# Minibinder mutations against a polymerase nucleotidyl transferase domain

The target is a polymerase nucleotidyl transferase domain-containing protein from candidate division MSBL1.

Target sequence: MDVKEVTKRLIKALKKAQVPYALTGGIAVNFYGFPRATHDVDVIVSLPKEKIHQPTSTLKEKNFEIIESEIEFVVEKGDRFTAQLNAYRVDFWLAKTGDQENVLERSQTQKILELQTKIITPEDLIVSKLRSGRGRDHEDMLGILIRQKEKLQEEYLTQRATALKLRGKLKELMREARKIEKEK

Starting binder sequence: DDDDEADRRRLERARRYERKKARGEYTEEDFLEELEDGLYILALFGDNYGKKDVKEFIFFMIVRFKKYLQ

The two are predicted to dock like this:
């Protein structure tokens, strides 16, 4: 079993349970930007407290190791829970704020790993990485900027970065991406 | 489970490349291995990658990571 099969099982379970979802993280980077190794699967989900039983049951049917009482707690008081399938971890990020629900609403259906799959937009993926600023995030964002080019909604991206007080970081990142493009 | 082992080894190599880059120990052999791993991952998402995307990835690898080569 590889990360591709884990992802396919996850998506089939979420679709069967009719859970609003969008892939994000390393898989979304591989889709929009340039490839990098990933071993975890990241997904954004909308899970109201009264609707957690069916998704939990469907995930268990697909052999995900998951604890329903932890999900009940996290849905009320947290922002993330995990499931395990073999050696793979799946991180479920809960959409709770208006911004997070908007990311989910903006998500797009794409053919990924031979499945019609909801995935975060490239703009929202960049915003997410600007906020976190982790070591690989810089190169991930450059890859997305370079590969997506004019397809990116730059006005939306600038607006979001400005609201988060990250406009300067975005501007420098875009300048770096243009410099790389000129070296072709 | 050979597939799981392969995925773990790719991740372990990726972590090693980052350490080597940070320490100034990144070599041409490391670059070629990282490029090969990236091309494999491109193949997994092949529906979204054409020949132009492969060329852009290779060019990006050359420009961004060449500065780390010994």
């Amino acid at each position: 079993m590889d990360v591709k099969e884990v992802t396919k099982r996850l998506i089939k379970a979420l679709k069967k349970a009719q859970v609003p979802y969008a892939l994000t993280g390393g898989i979304a980077v591989n889709f929009y930007g340039f490839p990098r190794a990933t071993h975890d699967v990241d997904v954004i989900v909308s899970l109201p407290k009264e609707k957690i039983h069916q998704p939990t049951s469907t995930l268990k049917e697909k052999n995900f190791e998951i604890i329903e009482s932890e999900i009940e707690f996290v849905v009320e008081k947290g922002d993330r829970f995990t499931a395990q399938l073999n050696a793979y971890r799946v991180d479920f990020w809960l959409a709770k704020t208006g911004d997070q629900e908007n990311v989910l609403e903006r998500s797009q259906t794409q053919k990924i790993l031979e499945l019609q799959t909801k995935i975060i937009t490239p703009e929202d993926l960049i915003v997410s990485k600007l906020r976190s600023g982790r070591g690989r995030d810089h190169e991930d964002m450059l890859g997305i900027l370079i590969r997506q080019k004019e397809k990116l909604q730059e006005e939306y991206l600038t607006q979001r970065a400005t609201a988060l007080k990250l406009r300067g970081k975005l501007k420098e990142l875009m300048r770096e991406a243009r410099k790389i493009e000129k070296e072709k | 489970d050979d597939d799981d082992e392969a995925d773990r080894r790719r991740l372990e190599r990726a972590r090693r490349y980052e350490r080597k880059k940070a320490r100034g120990e990144y070599t041409e052999e490391d670059f070629l291995e990282e490029l090969e791993d990236g091309l494999y991952i491109l193949a997994l998402f092949g529906d979204n990658y054409g020949k132009k995307d492969v060329k852009e990835f290779i060019f990006f690898m050359i420009v961004r990571f060449k500065k780390y080569l010994q």

Every structure and binding outcome described here is a computational prediction, not a measurement.

## N48→D/D53→W

Logged N48→D/D53→W. Predicted affinity for the target: worsened. Binder loop residue 48 loses its hold on target F31 and R147, while W53 only leans against R147, where aspartate formed a salt bridge. Binder Y49 also loses hydrogen bonds to the target backbone. These polar links probably matter, though either mutation could be responsible. The starting sequence remains the working design.

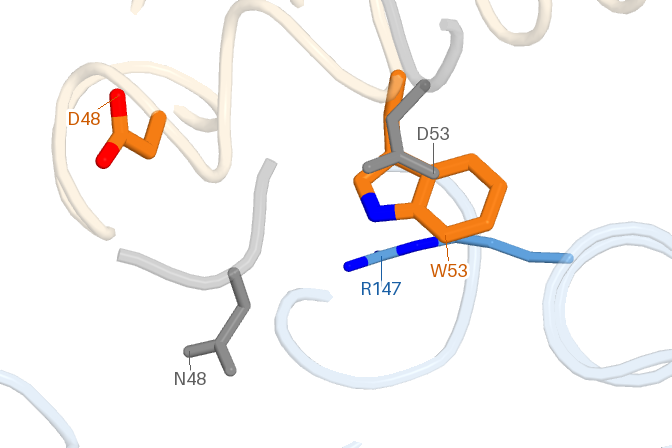
N48→D/D53→W near target R147, with the old binder laid onto the new pose, old side chains in gray, new ones in orange and the target in blue. These views use one predicted model apiece and draw its polar contacts as dashes; the text follows the consensus of the predictions, so the two can differ.

## D1→V/D7→H

The binder is modified through D1→V/D7→H, and its predicted affinity holds steady. Binder V1 lets go of target M1. In helix 1, H7 rests against target A87 and Y88 without the aspartate's hydrogen bonds. A new hydrogen bond from binder D4 to target N86 may compensate. Neither mutation is kept.

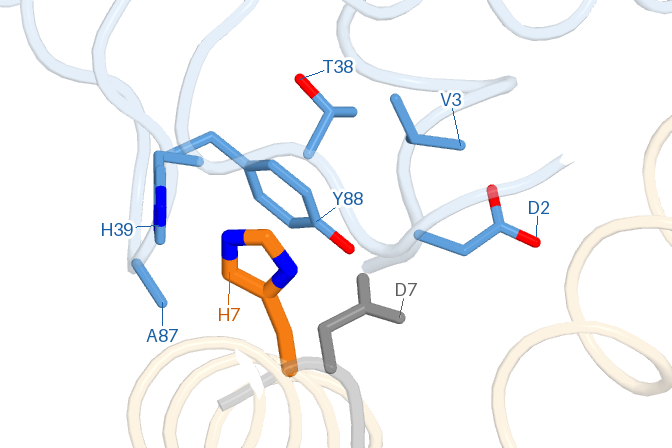
D7→H among target D2, V3, H39, A87 and Y88.

## N48→L/F59→D

If N48→L/F59→D is made, binding is predicted to be far poorer. Binder L48 still touches target F31 but loses the hydrogen bond to R147. In helix 3, D59 retains target K184 but loses I180 and E183, and the binder shifts position. A carboxylate plausibly suits those nonpolar and acidic neighbours badly, although its effect is not isolated. Both mutations are dropped.

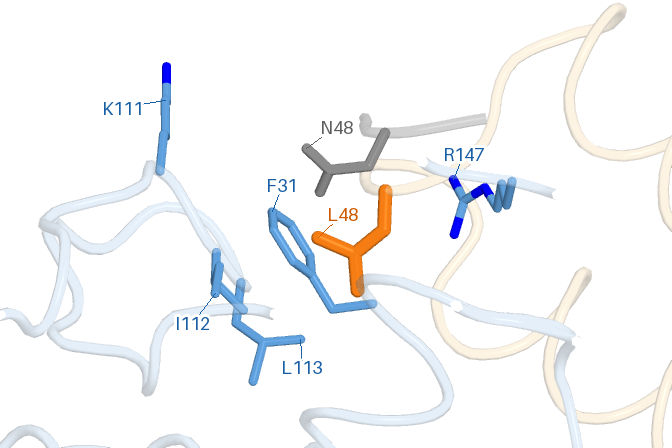
N48→L with target F31, I112, L113 and R147.

## E18→Q/F59→H

Logged E18→Q/F59→H. Predicted affinity: improved. In binder helix 1, Q18 gives up a salt bridge and only grazes target R136. Binder H59 hydrogen-bonds to the backbone of target I180 and E183, where phenylalanine offered only packing, and binder F60, V63 and K66 gain contacts nearby. A polar ring may suit the backbone at the target's C-terminus, but the gain belongs to the pair. This becomes the working design.

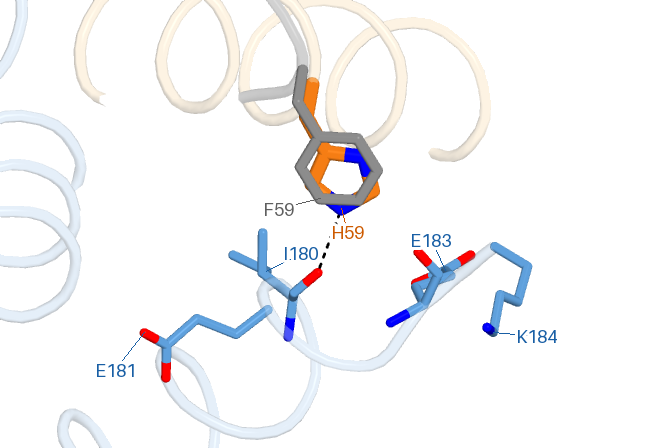
F59→H beside target I180, E181, E183 and K184.

## F45→H/E56→K

Through F45→H/E56→K the binder is modified, and its computed affinity stays level. In helix 2, H45 keeps target N30 but loses L113. Binder K56 cannot form the glutamate's salt bridge with target K149, but it stays against F34 and reaches I146, hydrogen-bonding to its backbone. Gains and losses may cancel, and the working design is unchanged.

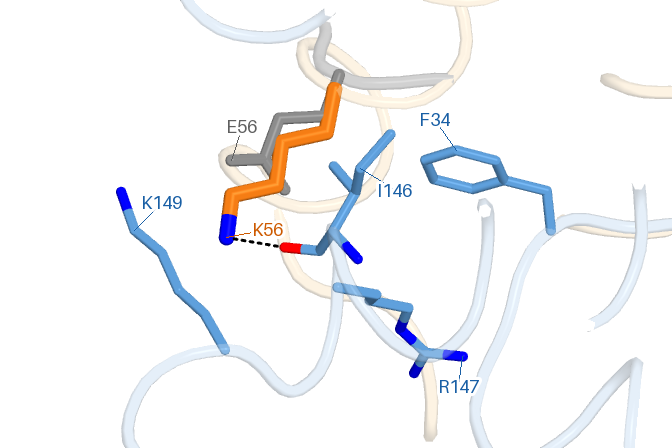
E56→K with target F34, I146, R147 and K149.

## F45→L/F57→Y

If F45→L/F57→Y is made, binding is expected to be better. Binder L45 keeps target N30 and L113 and adds V3 and K4, while nearby binder D47 gains a hydrogen bond to the L113 backbone. Binder Y57 lies against target F34 and P35, as phenylalanine did. The contacts suggest that a branched aliphatic side chain fits well at 45, without proving it the cause. Both mutations enter the working design.

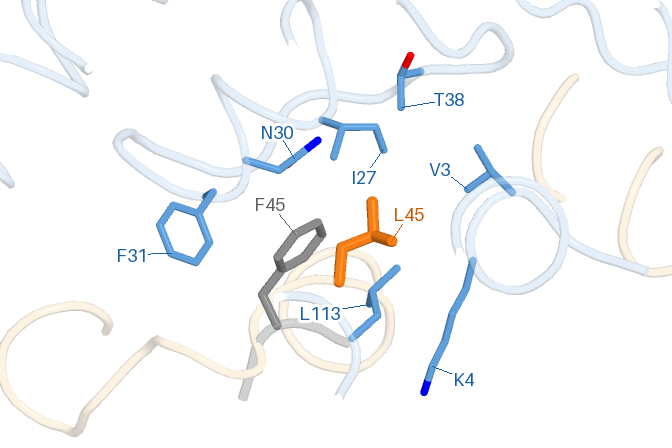
F45→L among target V3, K4, I27, N30 and L113.

## D3→N/I41→M

Logged D3→N/I41→M. Modelled affinity: maintained. Binder N3 stays beside target D2 without the like-charge pairing. In helix 2, M41 keeps target A37 and trades P35 for R36. Removing a possible repulsion brings no evident benefit in this combination, and neither mutation is carried forward.

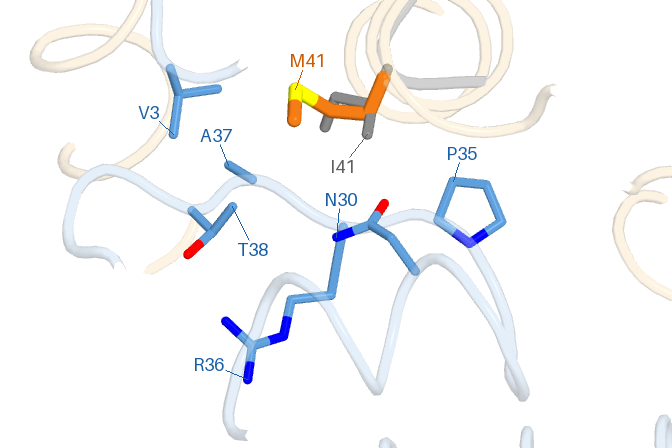
I41→M beside target N30, P35, R36 and A37.

## K52→E/Y57→F

The binder is altered by K52→E/Y57→F, and its predicted affinity holds steady. Binder position 52 has no lasting target contact with either charge, and F57 covers target F34 and P35 as tyrosine does. The hydroxyl therefore looks dispensable, hinting that L45 mattered more in the earlier gain. The working design keeps K52 and Y57.

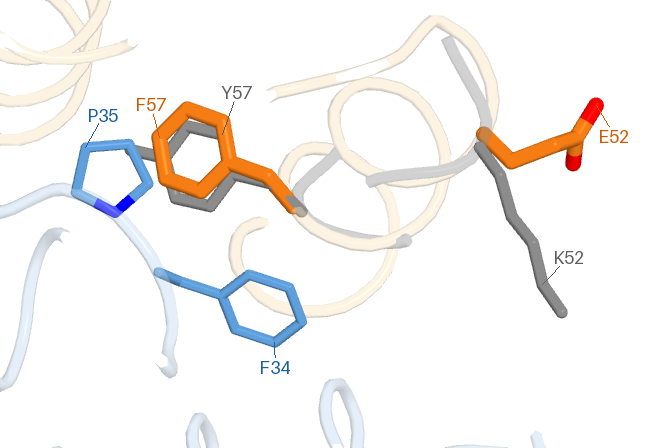
K52→E/Y57→F with target F34 and P35.

## L11→I/I41→L

If L11→I/I41→L is made, binding is predicted to be poorer. Binder I11 extends from target A37 to T38 and H39, and binder L41 adds target R36 to P35 and A37. Meanwhile, binder D7 and L45 lose packing against target V3, and L45 also loses K4. Those losses may outweigh the local gains. The pair is discarded.

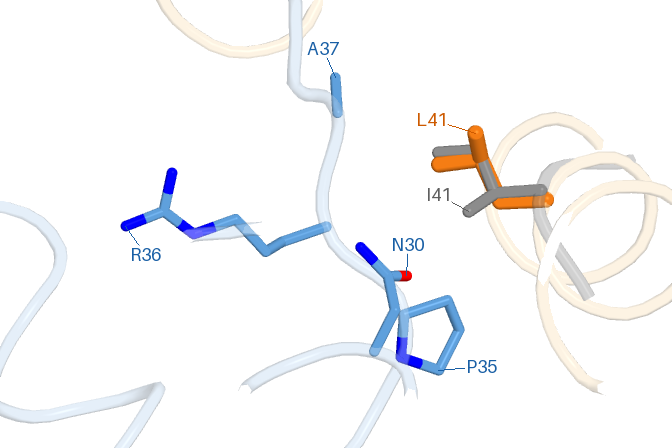
I41→L with target N30, P35, R36 and A37.

## L45→A/Y57→R

Logged L45→A/Y57→R. Predicted affinity: greatly worsened. The variant cannot be placed reliably on the target, so its contacts are unknown. Alanine removes most of the side chain that met target V3, K4, N30 and L113, while arginine puts a charge where a ring covered target F34 and P35. Disrupting both patches at once is a plausible cause. The working design stands.

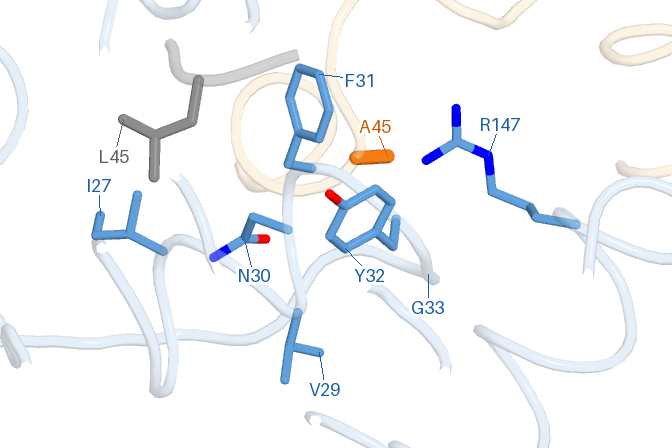
L45→A, with the variant laid onto the earlier design's pose, near target I27, N30, F31 and G33.

## Y57→F/R64→M

Through Y57→F/R64→M the binder is modified, and its modelled affinity stays about the same. Binder F57 again meets target F34 and P35. In helix 3, M64 exchanges salt bridges with target E139 and E176 for nonpolar contact with L142. Binder K67 now pairs with target E176, which may cushion the loss. Neither mutation is adopted.

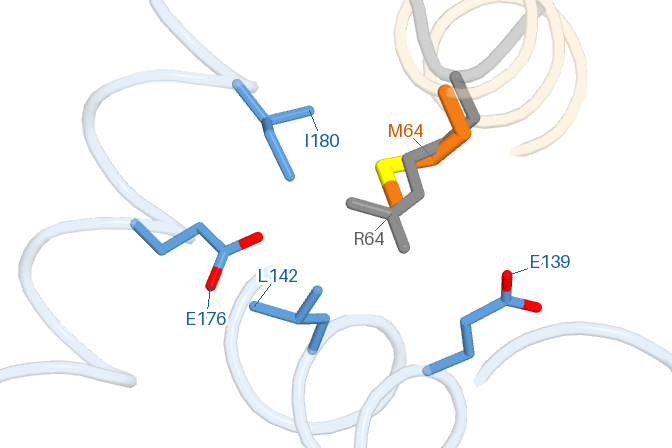
R64→M among target E139, L142, E176 and I180.

## Q18→F/V63→L

If Q18→F/V63→L is made, binding is expected to be comparable. In the working design, binder Q18 touches target R136 and hydrogen-bonds to E139; phenylalanine keeps only R136. Binder L63 retains target I180 but loses E183. New contacts from binder L11 and R15 may offset these losses. The working design stays as it is.

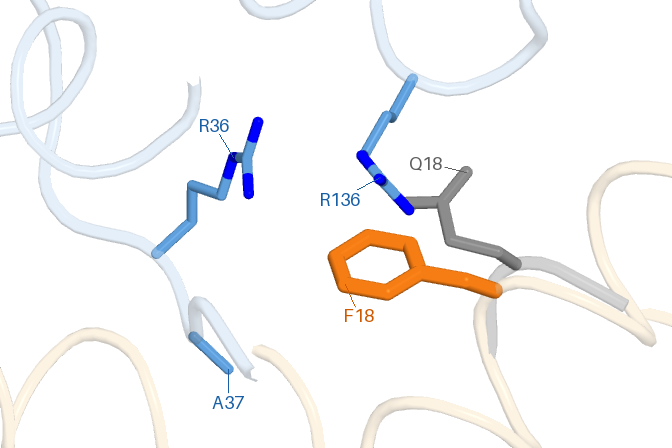
Q18→F near target R36, A37 and R136, with the old binder laid onto the new pose.

## D47→Q/N48→K

Logged D47→Q/N48→K. Computed affinity: worsened. In the binder loop, D47 hydrogen-bonds to the backbone of target L113 and E114, and N48 to that of target F31. After mutation, Q47 merely touches F31 and K48 has no stable partner. The short polar originals appear better matched to this stretch of target backbone, and both are retained.

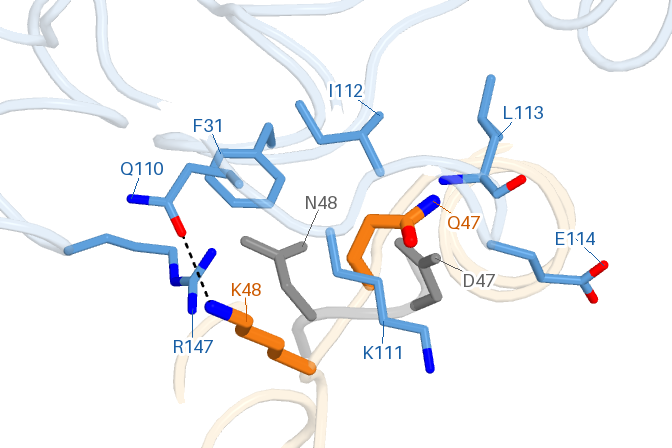
D47→Q/N48→K with target F31, L113, E114 and R147.

## D3→N/L42→F

The binder is changed through D3→N/L42→F, and its predicted affinity holds level. Binder N3 again removes the like charge beside target D2. Binder F42 spans target F34 as well as P35, but binder L45 loses target L113, and binder Y49 loses G33 and P35. The larger ring may simply redistribute contacts. The pair is not kept.

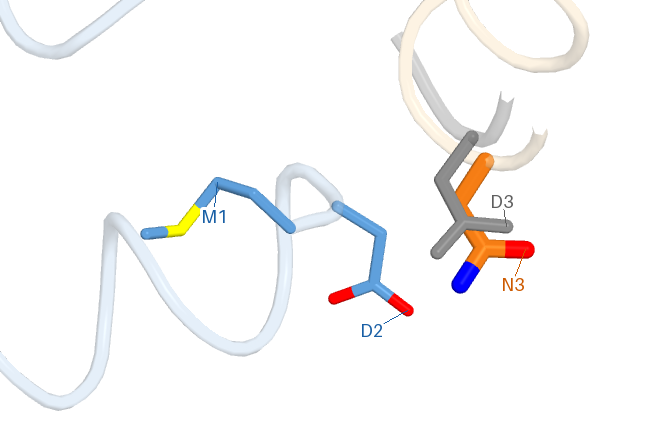
D3→N beside target M1 and D2.

## I41→L/Y49→A

If I41→L/Y49→A is made, binding is predicted to be comparable. Binder L41 again adds target R36, while A49 loses the tyrosine's contacts with target G33 and P35 and scarcely reaches R147. A new backbone hydrogen bond between binder D47 and target F31 may compensate. Binder L45 loses target V3 and K4 here too, so that loss alone does not explain the L11→I/I41→L result. Neither mutation is kept.

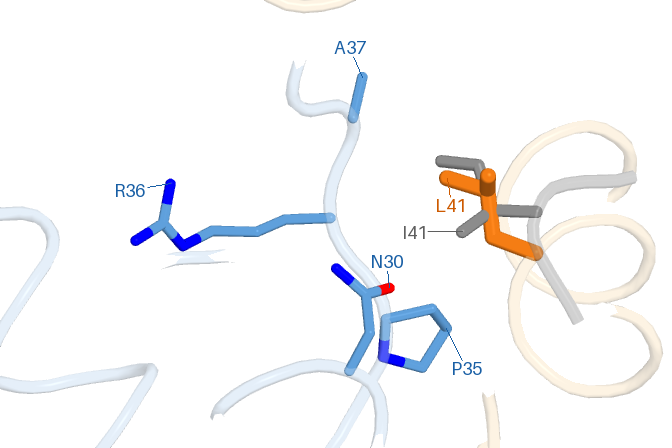
I41→L alongside target N30, P35, R36 and A37.

## E18→Q/F45→L/F57→Y/F59→H

The best design overall carries these four mutations. It is predicted to bind better than the starting design, and its interface is modelled with confidence.

Final binder sequence: DDDDEADRRRLERARRYQRKKARGEYTEEDFLEELEDGLYILALLGDNYGKKDVKEYIHFMIVRFKKYLQ

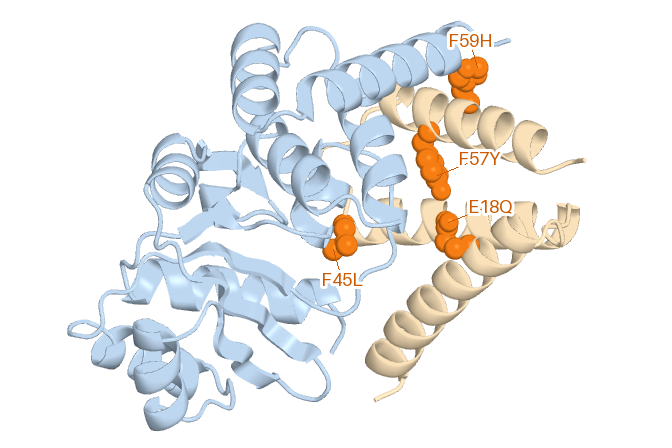
The whole final complex, with the target in pale blue, the binder in pale orange and the E18→Q/F45→L/F57→Y/F59→H side chains as orange spheres.

## What this target wants from a binder

The predictions favor nonpolar cover for the target's F34–A37 loop, supplied by binder I41, L42 and an aromatic ring at 57, either tyrosine or phenylalanine. Leucine at binder 45 suits the patch around target N30 and L113. Binder F60, never varied, lies among target F34, L142, I146 and I180.

Around this core, they favor polar side chains: short ones at binder 47 and 48, where the loop hydrogen-bonds to the target backbone, aspartate at 53 facing target R147, and histidine at 59 by the target's C-terminus, introduced together with Q18. Binder positions 1, 3, 7, 49, 52, 56, 63 and 64 appear to tolerate the mutations tried.

The changes to avoid are replacing binder N48, which accompanies a predicted loss each time, placing an acid at 59, and combining a truncated 45 with a charged 57. D53→W, D47→Q and L11→I also occur only in variants predicted to be poorer. Since every trial pairs mutations, these single-position preferences remain inferences.